# Fitting a nanobody to YfcP

The nanobody in this study covers a mixed surface on YfcP, an uncharacterized fimbrial-like protein from Escherichia coli. A short helix runs into a loop there, with strands and further loops nearby presenting aromatic, polar and charged side chains.

Target sequence: ADNNLHFSGNLLSKSCALVVDGQYLAEVRFPTVSRQDLNVAGQSARVPVVFKLKDCKGPAGYNVKVTLTGVEDSEQPGFLALDTSSTAQGVGIGMEKTDGMQVAINNTNGATFALTNGNNDINFRAWLQAKSGRDVTIGEFTASLTATFEYI

Starting nanobody: QVQLQESGGGLVQAGGSLRLSCTTSGFTFSRYVLSWFRQAPGEEREFVGRINAYFNNTRYADSVKGRFTISRDNAKNTFYLQMNSLKTEDTAVYYCAAIDPDPLDYYWGQGTQVTVSS

Backbone model:
Amino acid sequence: ADNNLHFSGNLLSKSCALVVDGQYLAEVRFPTVSRQDLNVAGQSARVPVVFKLKDCKGPAGYNVKVTLTGVEDSEQPGFLALDTSSTAQGVGIGMEKTDGMQVAINNTNGATFALTNGNNDINFRAWLQAKSGRDVTIGEFTASLTATFEYI
Amino acid sequence: QVQLQESGGGLVQAGGSLRLSCTTSGFTFSRYVLSWFRQAPGEEREFVGRINAYFNNTRYADSVKGRFTISRDNAKNTFYLQMNSLKTEDTAVYYCAAIDPDPLDYYWGQGTQVTVSS
């Protein structure tokens, strides 16, 4: 079954172009996760989420702040809720930098990345997080998240 | 390297309480899911409960729900299993574990015996 996390990008400055497979939107597919493993471990393996920025132009050492916006999991602050059409239950979606630091959904602090002129990869990882005290229900899921890039 | 050591096991009468401790080293708790398992003689190791750093998110096996509580002390790199209203069926070797969810892997303590007498 396909388990997809859809992303869209929003650039507040035209310093770079956002590219994923030649499109401005990203689709991230989660591999199938065992219900039993997820219930015991509480978390899935991480899935890379990469935003590609092309033709970046700016002073040496400039940065981008990325904020992640979406419908928050009401039981798990800072985690992304599954779309209501999803049949999977008992999980939300976490986002982190590659160093393992969570980047909370709807947090204006976001995550900061250094940029160089030319092409830049902005690397995140996503995972499924089982809700406290809840059993995970097998099913299909989708969720939507918007990444907003602000140059600083 | 990840290391775990249980303590606090022993003999207790049914209806009593016992608190197990698991002292850890070699990792930060935010990466790993901290868990307890148990194994009675002749049986497979059975999940008891887990806790992780995100909101002290917990899950317990149905057989212990409401009686057992997992907690953590990040400053001491230690997590605990508080066992209340113990039954003879709770007699087992209790293992603490750290679970790396990516890729899924388990790091085990050596185990501590808990015996509940009637």
């Amino acid at each position: 079954a396909d388990n997809n996390l859809h992303f869209s990008g929003n650039l507040l400055s035209k310093s770079c172009a956002l590219v994923v497979d030649g499109q401005y939107l990203a689709e991230v597919r989660f591999p199938t996760v065992s219900r039993q493993d997820l219930n015991v471990a509480g978390q899935s393996a991480r899935v890379p989420v990469v935003f590609k920025l092309k033709d970046c132009k700016g002073p040496a050492g400039y940065n981008v702040k990325v904020t992640l916006t979406g419908v928050e999991d009401s039981e798990q602050p800072g985690f992304l809720a599954l779309d209501t059409s999803s049949t999977a239950q008992g999980v939300g979606i976490g986002m982190e930098k590659t160093d393992g630091m969570q980047v909370a959904i709807n947090n204006t602090n976001g995550a900061t990345f250094a940029l160089t002129n030319g092409n830049n990869d902005i690397n995140f990882r996503a995972w499924l997080q089982a809700k406290s005290g809840r059993d995970v229900t097998i099913g299909e899921f989708t969720a939507s998240l918007t990444a907003t890039f602000e140059y600083i | 390297q990840v290391q775990l050591q249980e303590s606090g096991g022993g003999l207790v009468q049914a209806g009593g309480s016992l608190r197990l401790s698991c002292t850890t080293s070699g990792f930060t708790f935010s990466r790993y899911v901290l868990s307890w398992f148990r194994q009675a003689p002749g049986e497979e190791r059975e999940f008891v409960g887990r806790i992780n750093a995100y909101f002290n998110n917990t899950r317990y096996a149905d057989s212990v729900k409401g009686r057992f509580t997992i907690s953590r002390d990040n400053a001491k790199n230690t997590f605990y299993l508080q066992m209340n209203s113990l039954k003879t069926e709770d007699t087992a070797v209790y293992y603490c574990a750290a679970i790396d969810p990516d890729p899924l892997d388990y790091y085990w303590g050596q185990g501590t015996q808990v015996t509940v007498s009637s």

All structures are predicted, and each effect comes from comparing computed interfaces rather than from measurement. Residues are numbered sequentially along each chain, without an antibody numbering scheme. Each design is made from, and compared with, the best so far, called the working design.

## Contacts in CDR2 and CDR3

For binding to the target, the combination of T58L and D102I is predicted to be detrimental. In CDR2, the Thr58 backbone hydrogen bonds to target Ser132 and Gly133. In CDR3, Asp102 rests against target Ala45 and Arg46 and bonds to the latter's backbone. With both polar side chains made hydrophobic, the nanobody cannot be placed reliably, and neither mutation can be singled out. The starting sequence remains the working design.

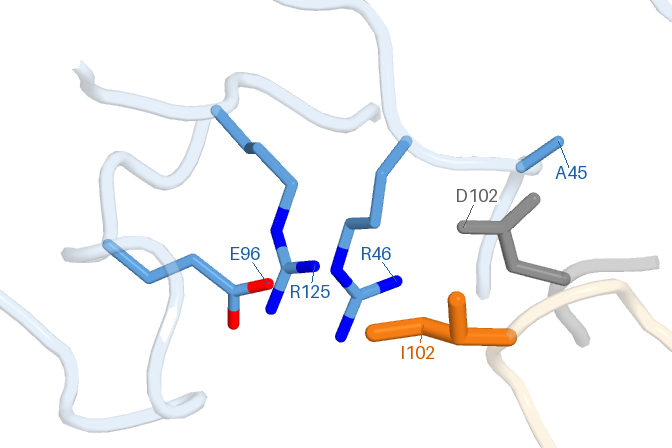
D102I with target Ala45, Arg46, Glu96 and Arg125, showing the old side chain in gray, the new one in orange and target residues in blue. In every panel, a dashed line is a polar contact in that particular model; the text follows the consensus of the predictions, so the two can differ.

The next design carries L104M in CDR3, and the predicted outcome is an improvement. Leu104 touches target Asp37 in the helix, whereas methionine also reaches target Ala41 and Ser44. Its longer, unbranched chain probably follows this surface more closely. Elsewhere, binder Asp102 gains a salt bridge with target Arg125, although CDR2 loses some aromatic packing. L104M joins the working design.

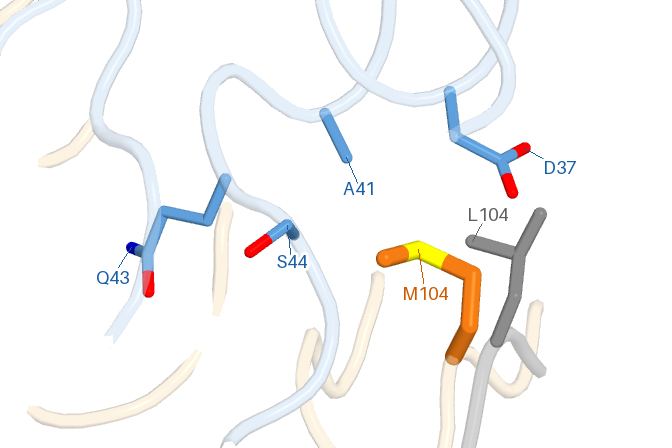
L104M with target Asp37, Ala41, Gln43 and Ser44.

The computed effect of N56Q with P101N is a large reduction in binding. Asn56 in CDR2 only grazes target Ser132, while Pro101 in CDR3 lies against target Gln43. Proline restricts the backbone, so replacing it may loosen the loop. However, the double mutant has no dependable docked arrangement, and either mutation could be responsible. Both are dropped.

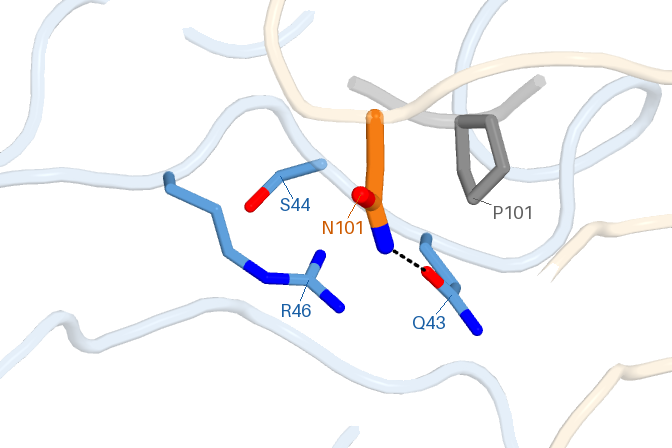
P101N with target Gln43, Ser44 and Arg46.

Together, D102G and Y106F in CDR3 are expected to weaken the complex. Phe106 meets target Val40 just as tyrosine does. Gly102 forms a backbone hydrogen bond with target Arg46 but has no carboxylate to pair with target Arg125, and binder Thr58 loses its backbone bonds to the target. The missing salt bridge is a plausible cause, though this design does not isolate it. Neither mutation is kept.

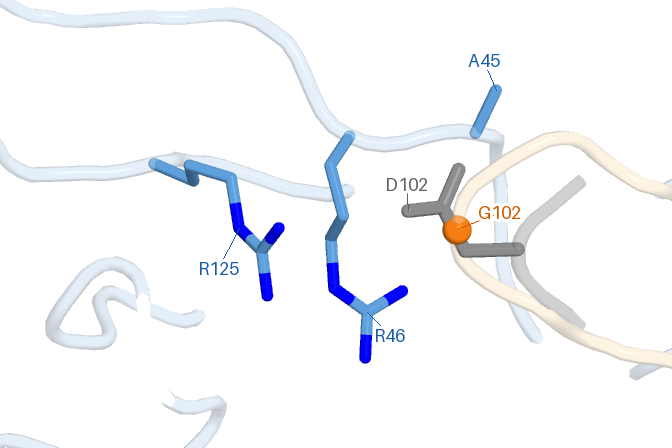
D102G with target Ala45, Arg46 and Arg125.

## CDR2 across the helix and strands

With N57Y installed, the nanobody is predicted to be a far inferior binder. Asn57 hydrogen bonds to the backbone of target Ala130 and sits against target Ser132. A bulky ring probably cannot fit where that small amide approaches the main chain, although the mutant's placement is too uncertain to interpret. Asn57 stays.

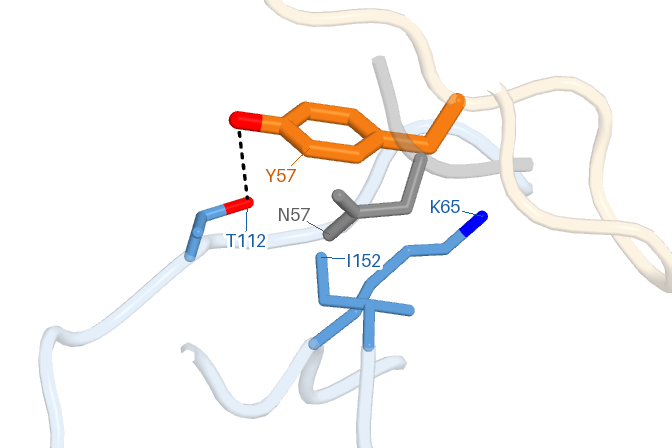
N57Y, with the previous binder overlaid on the new pose and target Lys65, Thr112 and Ile152 drawn.

Owing to R50T, the modelled complex weakens. Arg50 hydrogen bonds to the backbone of target Asn39 and Val40 and lies over target Ala41 and Gly42. Threonine keeps the bond to target Val40 but loses the one to Asn39, and the salt bridge from binder Arg59 to target Asp135 also disappears. Arginine's reach and multiple donors appear to suit the carbonyls at the end of a helix, and it is retained.

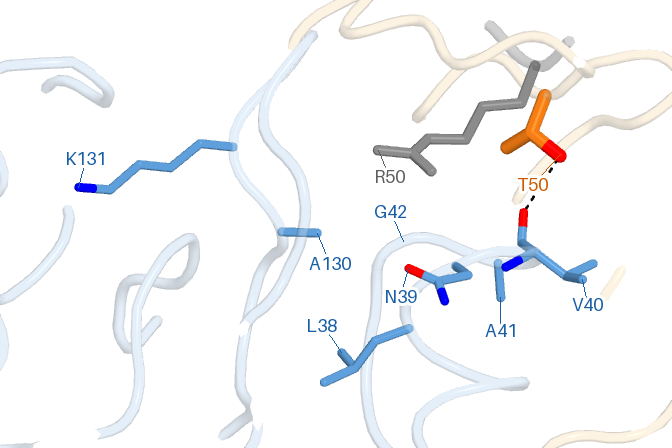
R50T with target Leu38 through Gly42, Ala130 and Lys131.

For binding, N52D with Y54R is computed to be beneficial. Beforehand, Asn52 only brushes target Gln43, and Tyr54 scarcely meets target Gln102. Now Asp52 hydrogen bonds to target Gln43, and Arg54 to the backbone of target Gly100. These bonds seem to outweigh the like charges that come close: binder Arg54 with target Arg46, and binder Asp102 with target Glu96. Both mutations enter the working design, and the credit belongs to the pair.

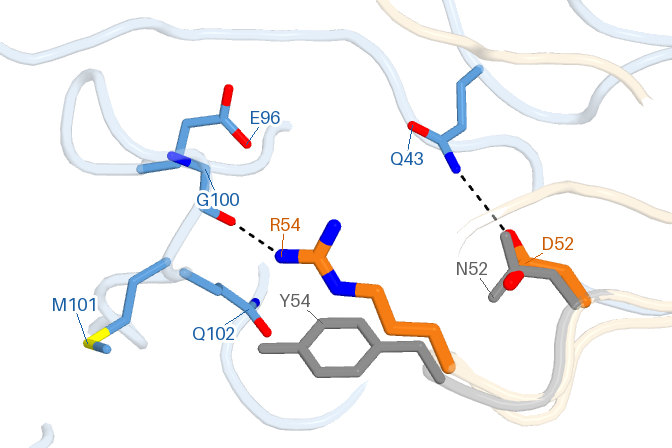
Y54R and N52D with target Gln43, Glu96, Gly100, Met101 and Gln102.

Another design combines F55Q with D102L, and the predicted outcome is a steep decline. Phe55 nestles against target Phe79, Trp127 and Gln129, a largely aromatic patch where glutamine finds no lasting contact. Leu102 still touches target Arg46 but cannot form the salt bridge to target Arg125. Either loss, or both, could explain the result, and the pair is discarded.

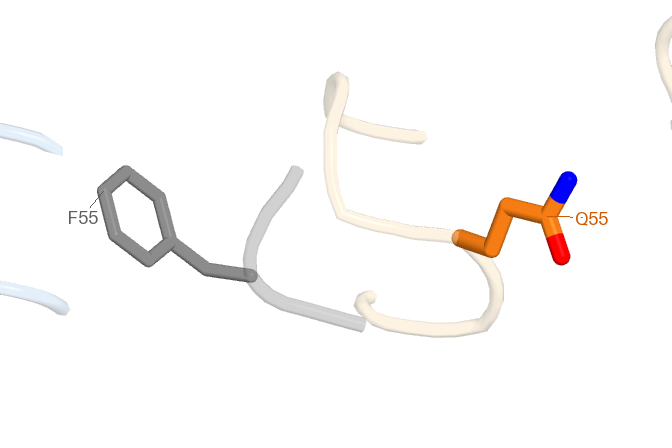
F55Q, with the previous binder overlaid on the new pose and no target residue near enough to draw.

Judged against the working design, the modelled effect of D52S with F55Y is probably a reduction in binding. Tyr55 keeps the same partners as phenylalanine, while the shorter Ser52 gives up the hydrogen bond to target Gln43. That suggests a cost at position 52, though a penalty from the added tyrosine hydroxyl cannot be excluded. Asp52 and Phe55 remain.

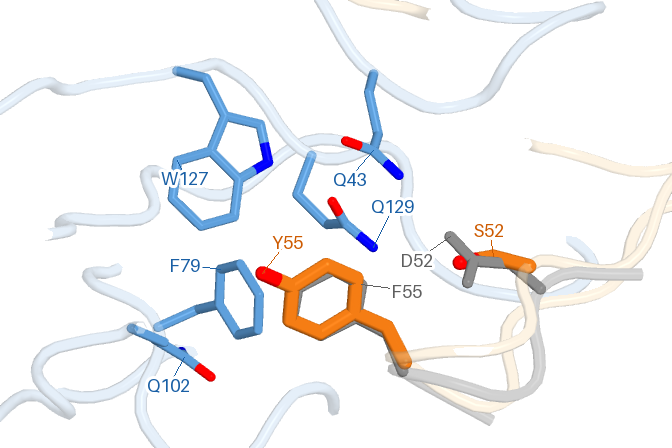
F55Y and D52S with target Gln43, Phe79, Gln102, Trp127 and Gln129.

## CDR3 beside the helix

The reversion M104L is expected to weaken the complex. Methionine here touches target Asp37 and Ser44, while leucine reaches only Asp37. This agrees with the earlier comparison and supports the inference that reach matters at this position. Met104 is kept.

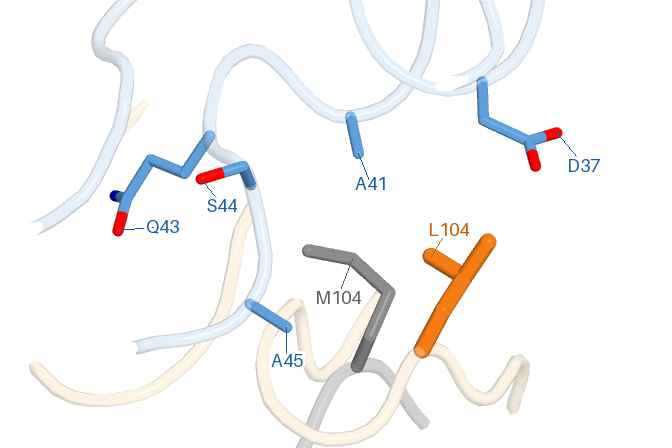
M104L with target Asp37, Ala41, Gln43, Ser44 and Ala45.

## CDR2 between the helix and the target's Ser132 loop

With T58N in place, the nanobody is predicted to be an inferior binder. Asn58 makes the same backbone bonds to target Ser132 and Gly133 as threonine. Neighbouring Arg59 loses its bond to the backbone of target Asn39, while binder Arg54 gains a salt bridge with target Glu96. These opposing shifts do not clearly explain the decline. The mutation is set aside.

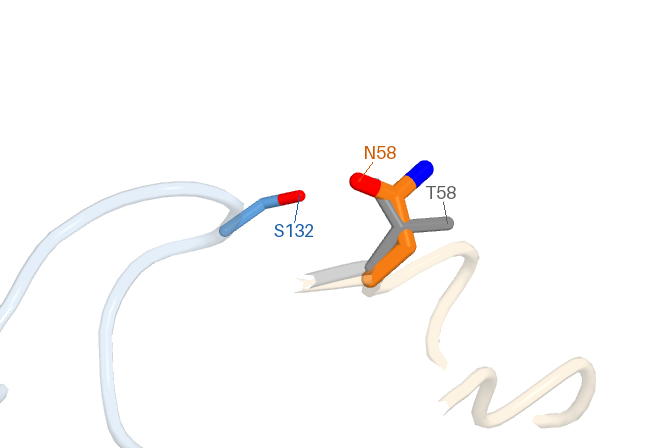
T58N with target Ser132.

Owing to T58Q, the computed complex strengthens slightly. The backbone bonds to target Ser132 and Gly133 persist and no new contact appears, so the contacts do not reveal why this longer amide helps. Gln58 passes into the working design.

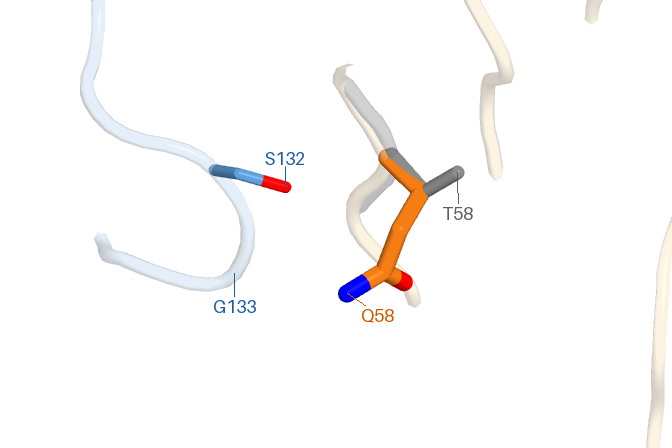
T58Q with target Ser132 and Gly133.

For binding, R54N with R59E is predicted to be severely detrimental. Arg54 bonds to the backbone of target Gly100, while Arg59 bonds to the backbone of target Asn39 and pairs with target Asp135. Glutamate would set a negative charge against that aspartate, and Asn54 may be too short to replace arginine's bond. Both explanations are inferences, since the mutant settles into no trustworthy position. The arginines stay.

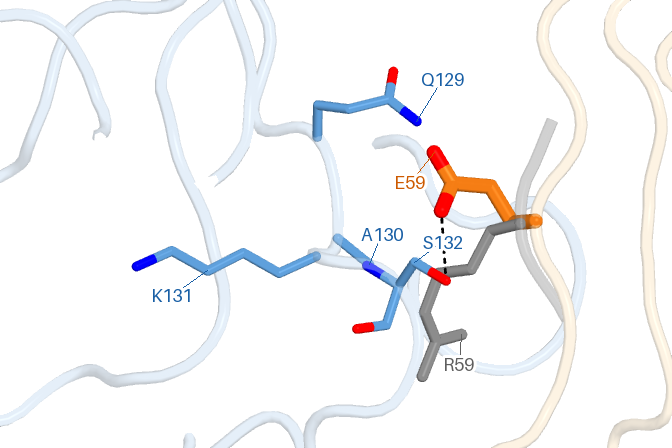
R59E, with the previous binder overlaid on the new pose and target Gln129, Ala130, Lys131 and Ser132 drawn.

The expected effect of R50H is a large reduction in binding. In the working design, Arg50 bonds to the backbone of target Leu38, Asn39 and Val40, and histidine preserves only the bond to Val40. Binder Arg59 also trades its bonds with target Asn39 and Asp135 for the backbone of target Lys131 and Arg134. As with threonine, a shorter side chain seems unable to cap the helix fully. Arg50 is retained.

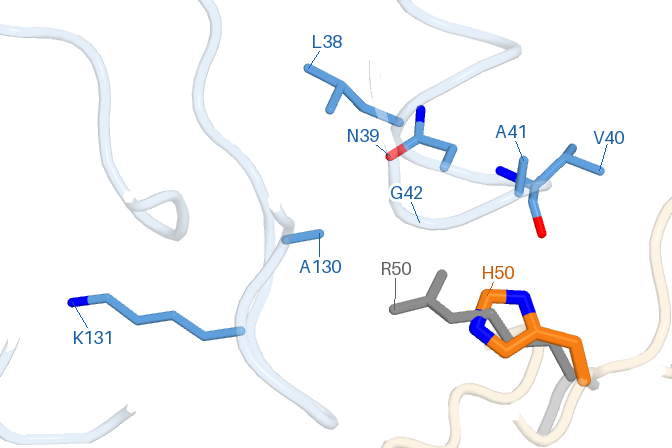
R50H with target Leu38 through Gly42, Ala130 and Lys131.

## The whole interface

The best design overall carries N52D, Y54R, T58Q and L104M. It is predicted to bind far better than the starting nanobody, and its interface is modelled with confidence.

Final sequence: QVQLQESGGGLVQAGGSLRLSCTTSGFTFSRYVLSWFRQAPGEEREFVGRIDARFNNQRYADSVKGRFTISRDNAKNTFYLQMNSLKTEDTAVYYCAAIDPDPMDYYWGQGTQVTVSS

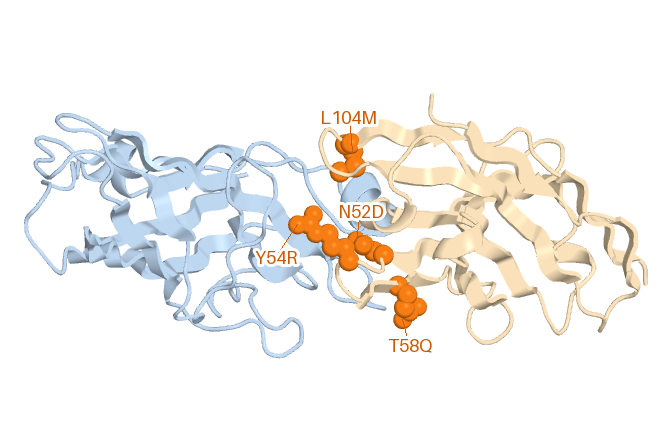
The final complex, with the target in pale blue, the binder in pale orange and side chains that differ from the start as orange spheres.

The predictions favor a binder that surrounds the short helix of YfcP. Single mutations support arginine at position 50 to bond with the helix backbone, flexible methionine at 104 to lie alongside it, and compact asparagine at 57 to approach the backbone of target Ala130. Binder Val33, Phe37, Phe47, Ile99 and Tyr106 cover target Val40 and Ala41, although their individual contributions are untested. Position 58 binds through its backbone, with glutamine slightly preferred to threonine.

Paired mutations give less direct support for Asp52 and Arg54 as hydrogen bonding partners, Phe55 on the aromatic patch, and Pro101 in CDR3. They likewise favor complementary charges, with binder Arg59 facing target Asp135 and binder Asp102 facing target Arg125.

The predictions argue against shorter side chains at position 50, a bulky ring at 57, asparagine at 58 and leucine at 104. More tentatively, they discourage removing the ring at 55, reversing the charge at 59, or giving up the proline at 101 or the carboxylate at 102.